Mutating a minibinder against a staphylococcal PTS EIIA protein

The target was a PTS EIIA type-2 domain-containing protein from Staphylococcus. Its binding site combined a helical surface bearing hydrophobic and positively charged side chains with neighbouring strands and loops.

Target sequence: MKKIINDYATNKLTLAEVTEELVELLESNGVLKENNTFIKDVHSRSEQGDLEIYPAVYLPHLKQSYINTSQIIVITRSTDIAIQHKQHFELIIFVVVAMDVSEEAQTYIRNFIKSLADEAYIQKLITKGAM

Starting 90-residue minibinder: MPNEEFQRRIQEELDRRISRLLSLALSKDADTPEYREEFARVFKLAEKLATQSPQFKEWRVLLKIAAMLFGYQFGKLERKVRRELGLPPQ

Structure prediction before any mutation:
Amino acid sequence: MKKIINDYATNKLTLAEVTEELVELLESNGVLKENNTFIKDVHSRSEQGDLEIYPAVYLPHLKQSYINTSQIIVITRSTDIAIQHKQHFELIIFVVVAMDVSEEAQTYIRNFIKSLADEAYIQKLITKGAM
Amino acid sequence: MPNEEFQRRIQEELDRRISRLLSLALSKDADTPEYREEFARVFKLAEKLATQSPQFKEWRVLLKIAAMLFGYQFGKLERKVRRELGLPPQ
């Protein structure tokens, strides 16, 4: 069974920097086709509206033809030592959805999204990455 | 109390409708008139509960996420729905 939810710890501080780092990983893993517009599309989504579901918690999502495999990527910081600047995040959750997403994958993603309404779960995701 | 049972039934209906909204937003056929109409119905039910229950804040987060998944700005959609329903602004 393919794992839909994946964890990734980063030392980057901004959504834009994380997006640049993530696109390289997702291309190398075959999740995204090469010659995609992932960076542009994340930026465009952020201009259309606020991606922030809680303070410093972002939920960028995309459904695009260049996405080969539907995944949820939970981005945490690899360190929280002395981060006091604006434009930092505590948690970024990317939801990338293939155009041919299966009903089974949709059910997993829907249930995960419903769990995000629980602030205790959000805090668990933040601290889990700090370990 | 009769109000508690009525609220429980509304919360159960709200959970089912939110699940349908999320499924529509995640499907490849999410841009339908039915989605906009369902969002307004869910919003109306949620507003009824918000005046009566502190637990409602979780449904508001889910409505925000549903709007975001569909490509809407939640604030703009909320204001539009409130105007159409005759509800006070937030």

All structures and binding outcomes here were computed, and none was tested by experiment.

In the starting model, binder helix 1 lay against the target's helical surface. Binder D15 and S19 engaged target K114, binder S23 hydrogen-bonded to target R110, and binder L22 and L26 packed around target I113. From binder helix 3, L62 rested on target K114 and A117, while binder V61, I65, M68 and L69 covered a patch including target L51, I53, Y54, L59 and H61. Each candidate was made from the best design so far, called the template, and compared with it.

The S27H/L62H/Q73M candidate's predicted binding fell far short of the starting template's. Binder S27 had hydrogen-bonded through its backbone to target K63, binder L62 had supplied hydrophobic packing, and binder Q73 had bonded to the backbone of target Q48. The candidate could not be placed reliably on the target, and no single mutation could be blamed.

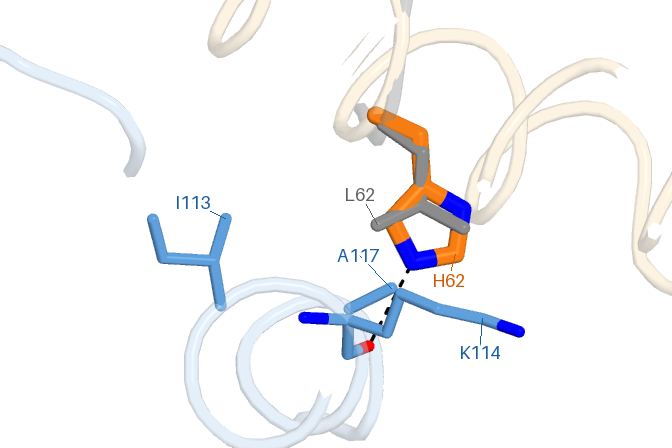
Binder mutation L62H is shown with the old side chain in gray, the new one in orange, and target I113, K114 and A117 in blue. Here and below, any dashes link polar atoms that lie close in one sampled model; a bond that most other predictions lack is treated as absent in the text.

After K28I/M68S/F70L, modelled binding remained comparable, and the template was kept. Binder position 68 traded packing on target L51 and I53 for a hydrogen bond to the backbone of target D50, while binder positions 28 and 70 only grazed the target before and after. The new polar contact may have offset the lost packing, though the three effects could not be separated.

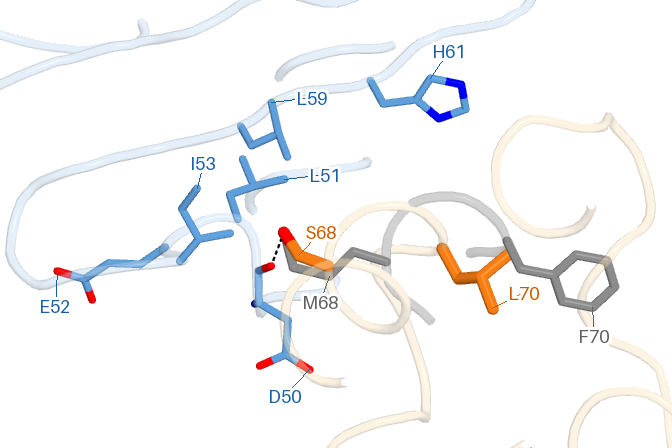
Binder mutations M68S/F70L are shown with target D50, L51, I53 and H61.

With L62I on the binder, predicted affinity decreased relative to the template. Isoleucine still packed against target K114 and A117, and binder I65 gained contact with target L116, so the contacts did not explain the decline. Isoleucine branches closer to the backbone than leucine, which may have suited this helical position less well.

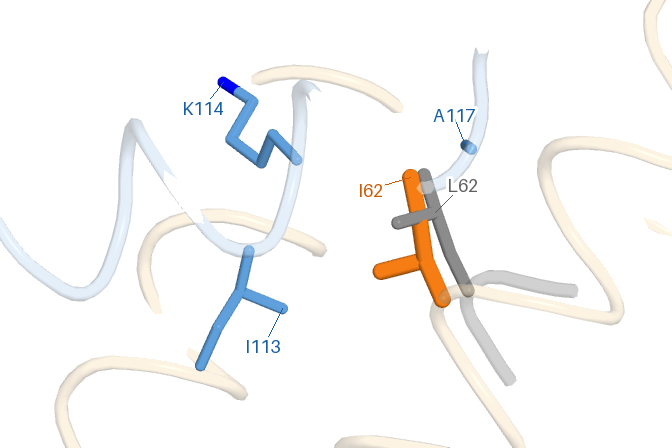
Binder mutation L62I is shown beside target I113, K114 and A117.

Carrying L62S, the binder was greatly impaired in computed binding. Where leucine had packed on target K114 and A117, serine only brushed the latter, and the salt bridge from binder D15 to target K114 disappeared. A small polar side chain probably could not cover this surface, and leucine may also have helped hold the lysine in place.

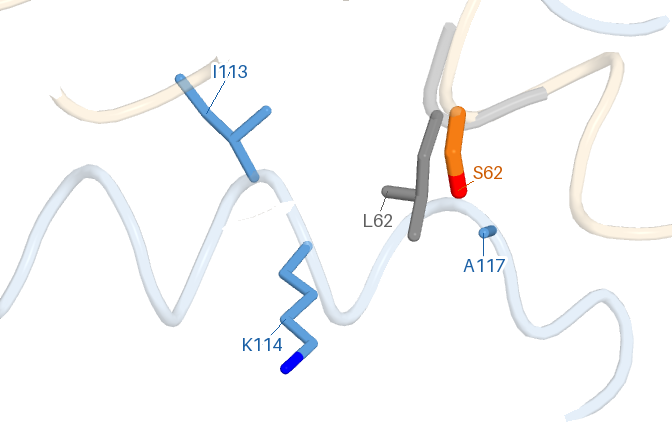
Binder mutation L62S is shown with target I113, K114 and A117.

The R17M candidate far outperformed the template in predicted binding and replaced it. Neither arginine nor methionine at this position in binder helix 1 made a lasting target contact, and binder Q73 lost its hydrogen bond to the backbone of target Q48. The contacts therefore offered no explanation, although an effect on the binder's own fold was possible.

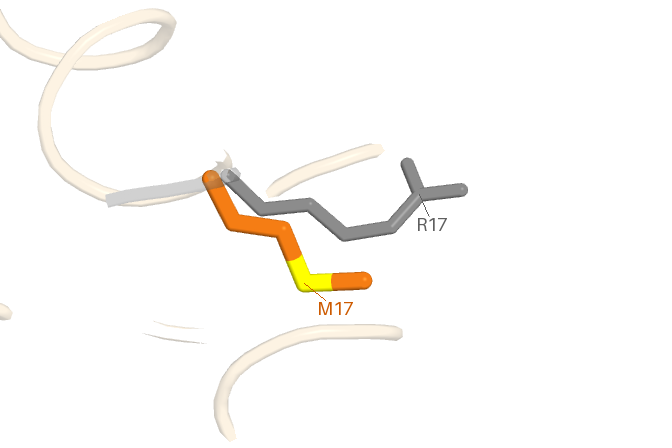
Binder mutation R17M is shown, with no target residue near enough to draw.

After E58D/L62F/M68I, modelled binding deteriorated sharply from that of the R17M template. Binder position 58 stayed marginal, and F62 kept leucine's partners, target K114 and A117. Binder I68 added target D50 to its packing on target L51 and I53, but lacked the backbone hydrogen bonds to target R45 and H61 that methionine made in this template. Binder K64 and L69 gained contacts, whereas binder D15 lost its salt bridge and binder I65 lost target I113. The altered side-chain shapes may together have shifted the fit.

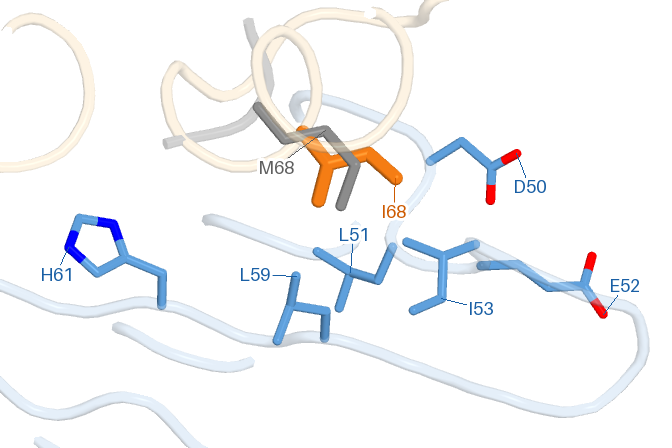
Binder mutation M68I is shown with target D50, L51, I53 and H61.

With I18L on the binder, predicted affinity dropped far below the template's. In helix 1, isoleucine had packed against target K114, whereas leucine made no persistent target contact. New packing by binder M68 and L69 did not compensate. The shape of isoleucine seemed to matter for reaching the lysine, whose long hydrocarbon stem can serve as a packing surface.

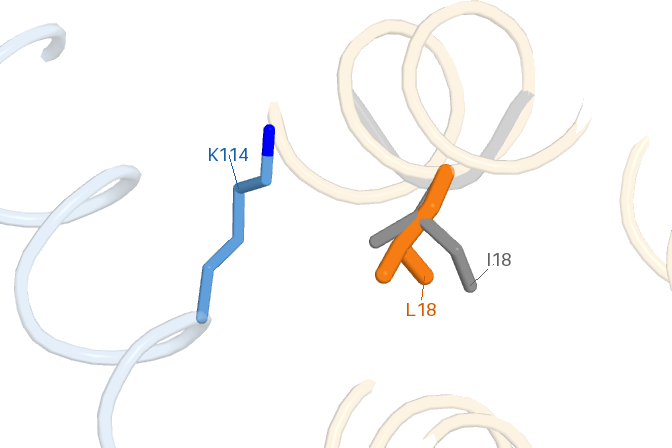
Binder mutation I18L is shown beside target K114.

Carrying D15Y/L26T/M68Y, the binder was severely impaired in predicted binding, and its position on the target was uncertain. The mutations removed the charge paired with target K114, shortened the side chain resting on target Q106 and I109, and put a rigid ring where methionine had met target L51 and I53. Any of these could have contributed.

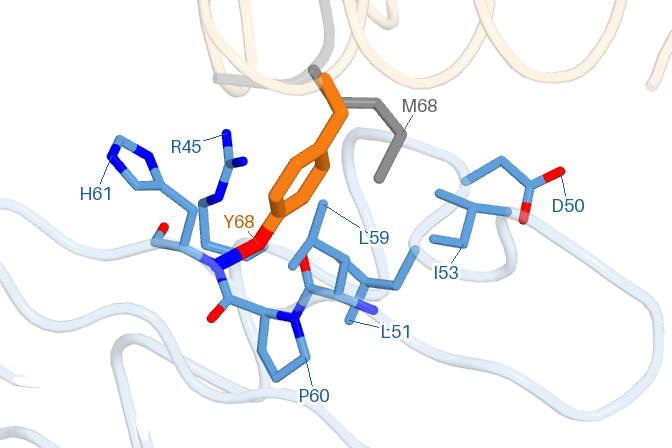
Binder mutation M68Y is shown with target R45, L51, I53, L59 and H61.

The L62N candidate underperformed the template by a wide margin in computed binding. Leucine's packing gave way to glancing contacts with target I113, K114 and A117. Asparagine branches at the same point as leucine but is polar. Together with the serine and isoleucine results, this suggested that binder position 62 depended on both hydrophobicity and shape.

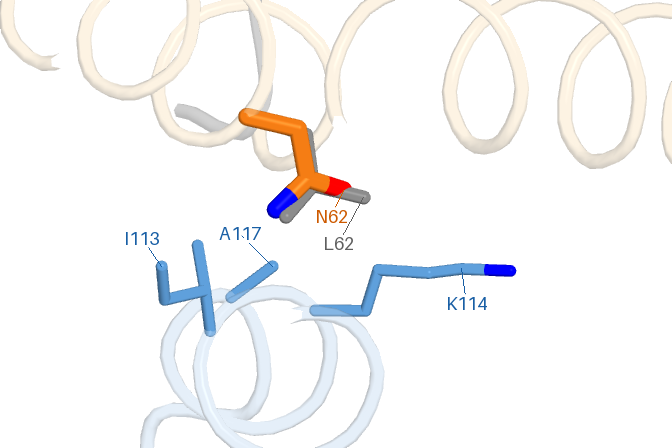
Binder mutation L62N is shown near target I113, K114 and A117.

After I65V, predicted binding deteriorated greatly. Binder I65, in helix 3, had sat among target I53, L59, I113 and L116. Valine is only one carbon smaller and may have left this hydrophobic cluster underfilled, but there was no dependable model of the complex to confirm that.

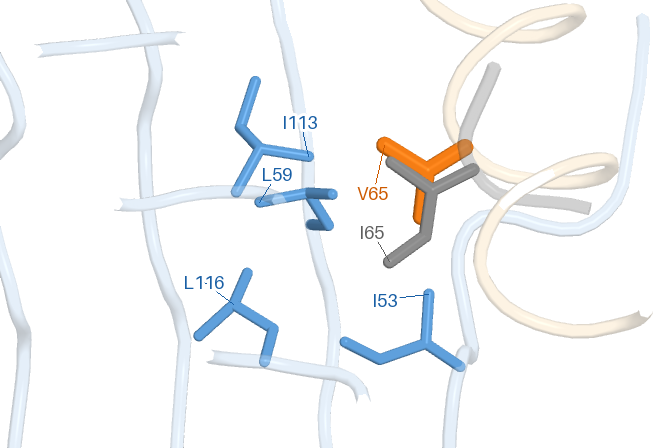
Binder mutation I65V is shown among target I53, L59, I113 and L116.

With S19E on the binder, computed affinity decreased steeply relative to the template. The helix 1 serine had hydrogen-bonded to target K114. Glutamate packed on target R110 and formed salt bridges with both target R110 and K114, but binder D15 lost its own bridge to that lysine. Two acidic side chains a helical turn apart may have competed for one partner, a reminder that an added charge pair can displace an existing one.

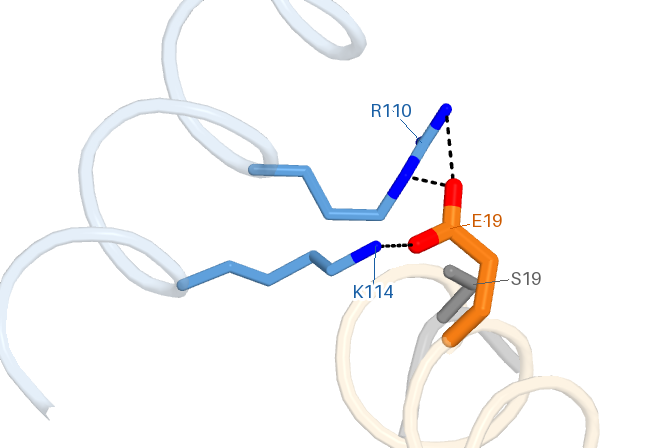
Binder mutation S19E is shown with target R110 and K114.

Carrying I18V/K28E/L69I, the binder was predicted to bind much more weakly than the template. Binder position 18 lost its packing on target K114, and binder loop position 28 remained peripheral. Binder I69 kept the packing on target H61 and added backbone hydrogen bonds to target R45 and H61. The lost lysine contact echoed I18L and was a plausible cause, though it was not isolated here.

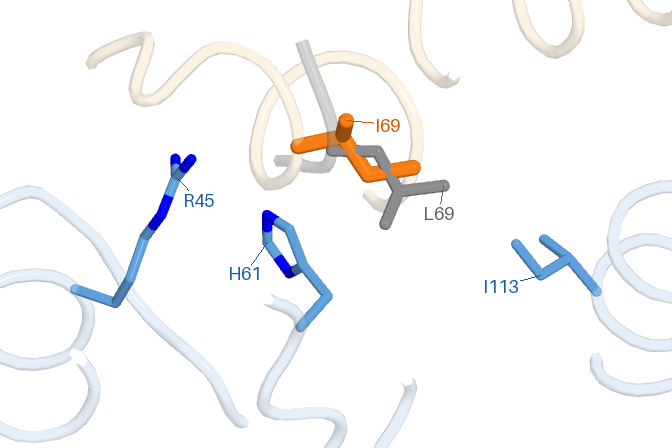
Binder mutation L69I is shown with target R45, H61 and I113.

The L22P/S27E/V61M candidate lagged far behind the template in predicted binding and yielded no trustworthy bound arrangement. Binder L22 had packed on target R110 and I113, the backbone of binder S27 had bonded to target K63, and binder V61 had rested on target Y54. Proline lacks a backbone amide hydrogen and may have distorted helix 1, although the other mutations could also have mattered.

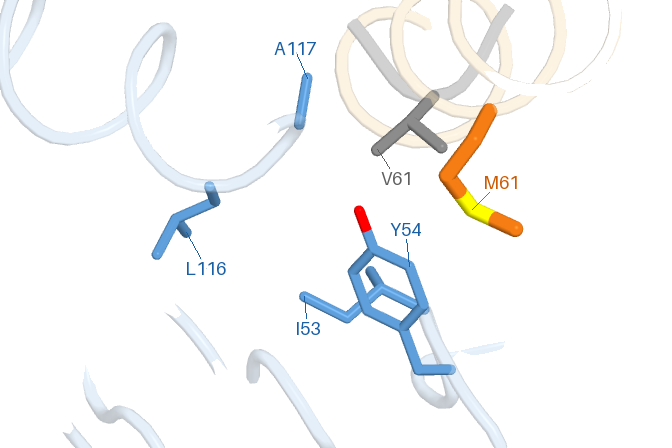
Binder mutation V61M is shown with target I53, Y54, L116 and A117.

After I10L/L45A/Q55R, modelled binding improved, and this candidate, still carrying R17M, became the template. The mutations lay in binder helix 1, helix 2 and a loop, respectively, and none of these positions touched the target consistently before or after. The benefit was presumably indirect and could be credited only to the set.

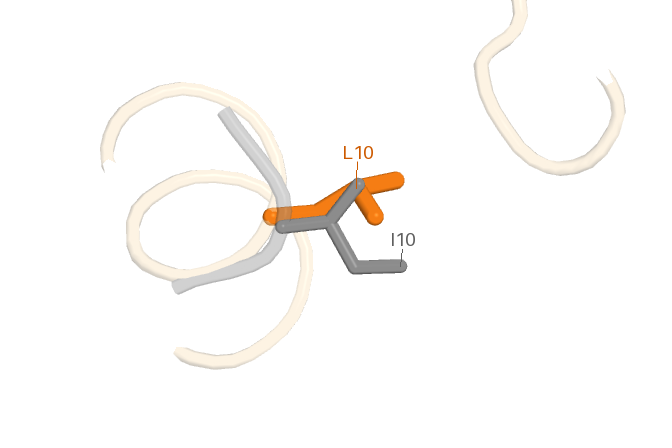
Binder mutation I10L is shown, with no target residue close enough to appear.

With L22F/K28R/I65L on the binder, predicted affinity decreased greatly relative to the new template. Binder F22 retained leucine's contacts with target R110, I113 and K114, and binder R28 merely skimmed a wider area than lysine had. Binder L65 gained target A117 but lost target L59. Despite extra packing by binder L26 and V61, the hydrophobic surfaces may have meshed less well, though the contacts did not single out a cause.

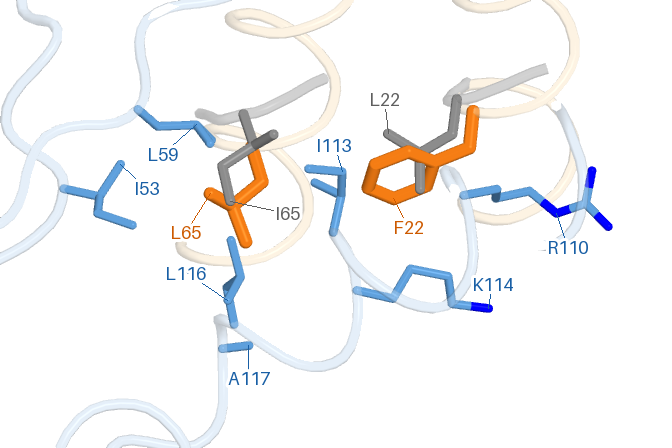
Binder mutations L22F/I65L are shown with target I53, L59, R110, I113, K114, L116 and A117.

Carrying L22R/K64R/G71L, the binder was heavily impaired in computed binding and had no reliable placement. Arginine at binder position 22 brought positive charge to where leucine had packed on target R110, I113 and K114, so repulsion was plausible. Binder K64 had formed a salt bridge with target D50 and a hydrogen bond to the backbone of target E52, which arginine might not have reproduced. Binder G71 had scarcely met target R45, but replacing it may have strained the binder's loop.

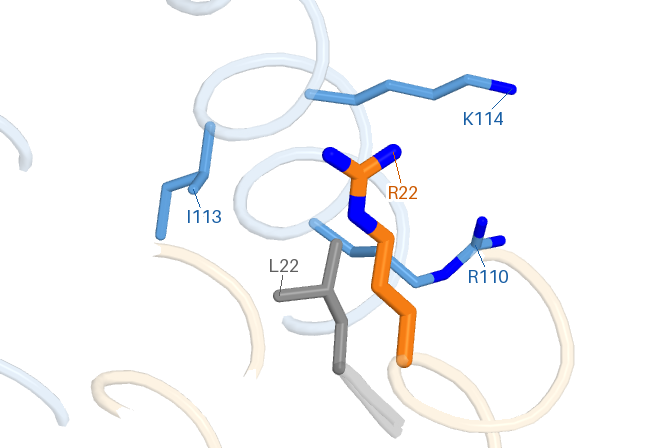
Binder mutation L22R is shown beside target R110, I113 and K114.

The best design overall carried I10L/R17M/L45A/Q55R. It was predicted to bind far better than the starting minibinder, and its interface was modelled with confidence.

Final sequence: MPNEEFQRRLQEELDRMISRLLSLALSKDADTPEYREEFARVFKAAEKLATQSPRFKEWRVLLKIAAMLFGYQFGKLERKVRRELGLPPQ

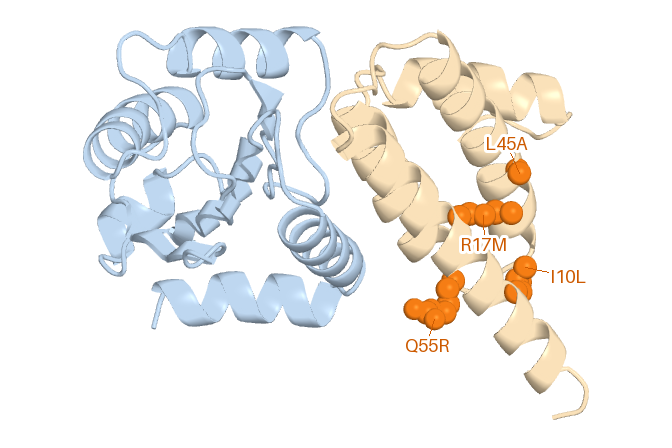
The whole final complex is shown with the target in pale blue, the binder in pale orange, and the side chains that differ from the start as orange spheres.

For this target, the predictions favored a binder that surrounded target K114 with both polar and hydrophobic partners: an aspartate at binder position 15, a small hydrogen-bonding serine at 19, isoleucine at 18, and leucines at 22 and 62. They also favored isoleucine at binder position 65, against target I53, L59, I113 and L116. Around this core, the best design retained hydrophobic packing from binder L26, V61, M68 and L69 and polar contacts from binder S23, K64, Q73 and the backbone of A25 and S27, although none of these was tested alone. Serine at binder position 68 was tolerated in one combination.

The predictions argued against polar side chains at binder position 62, a smaller one at 65 and glutamate at 19, and even against exchanging leucine and isoleucine at 18 or 62. They favored keeping the contacting side chains intact and seeking gains at binder positions away from the interface.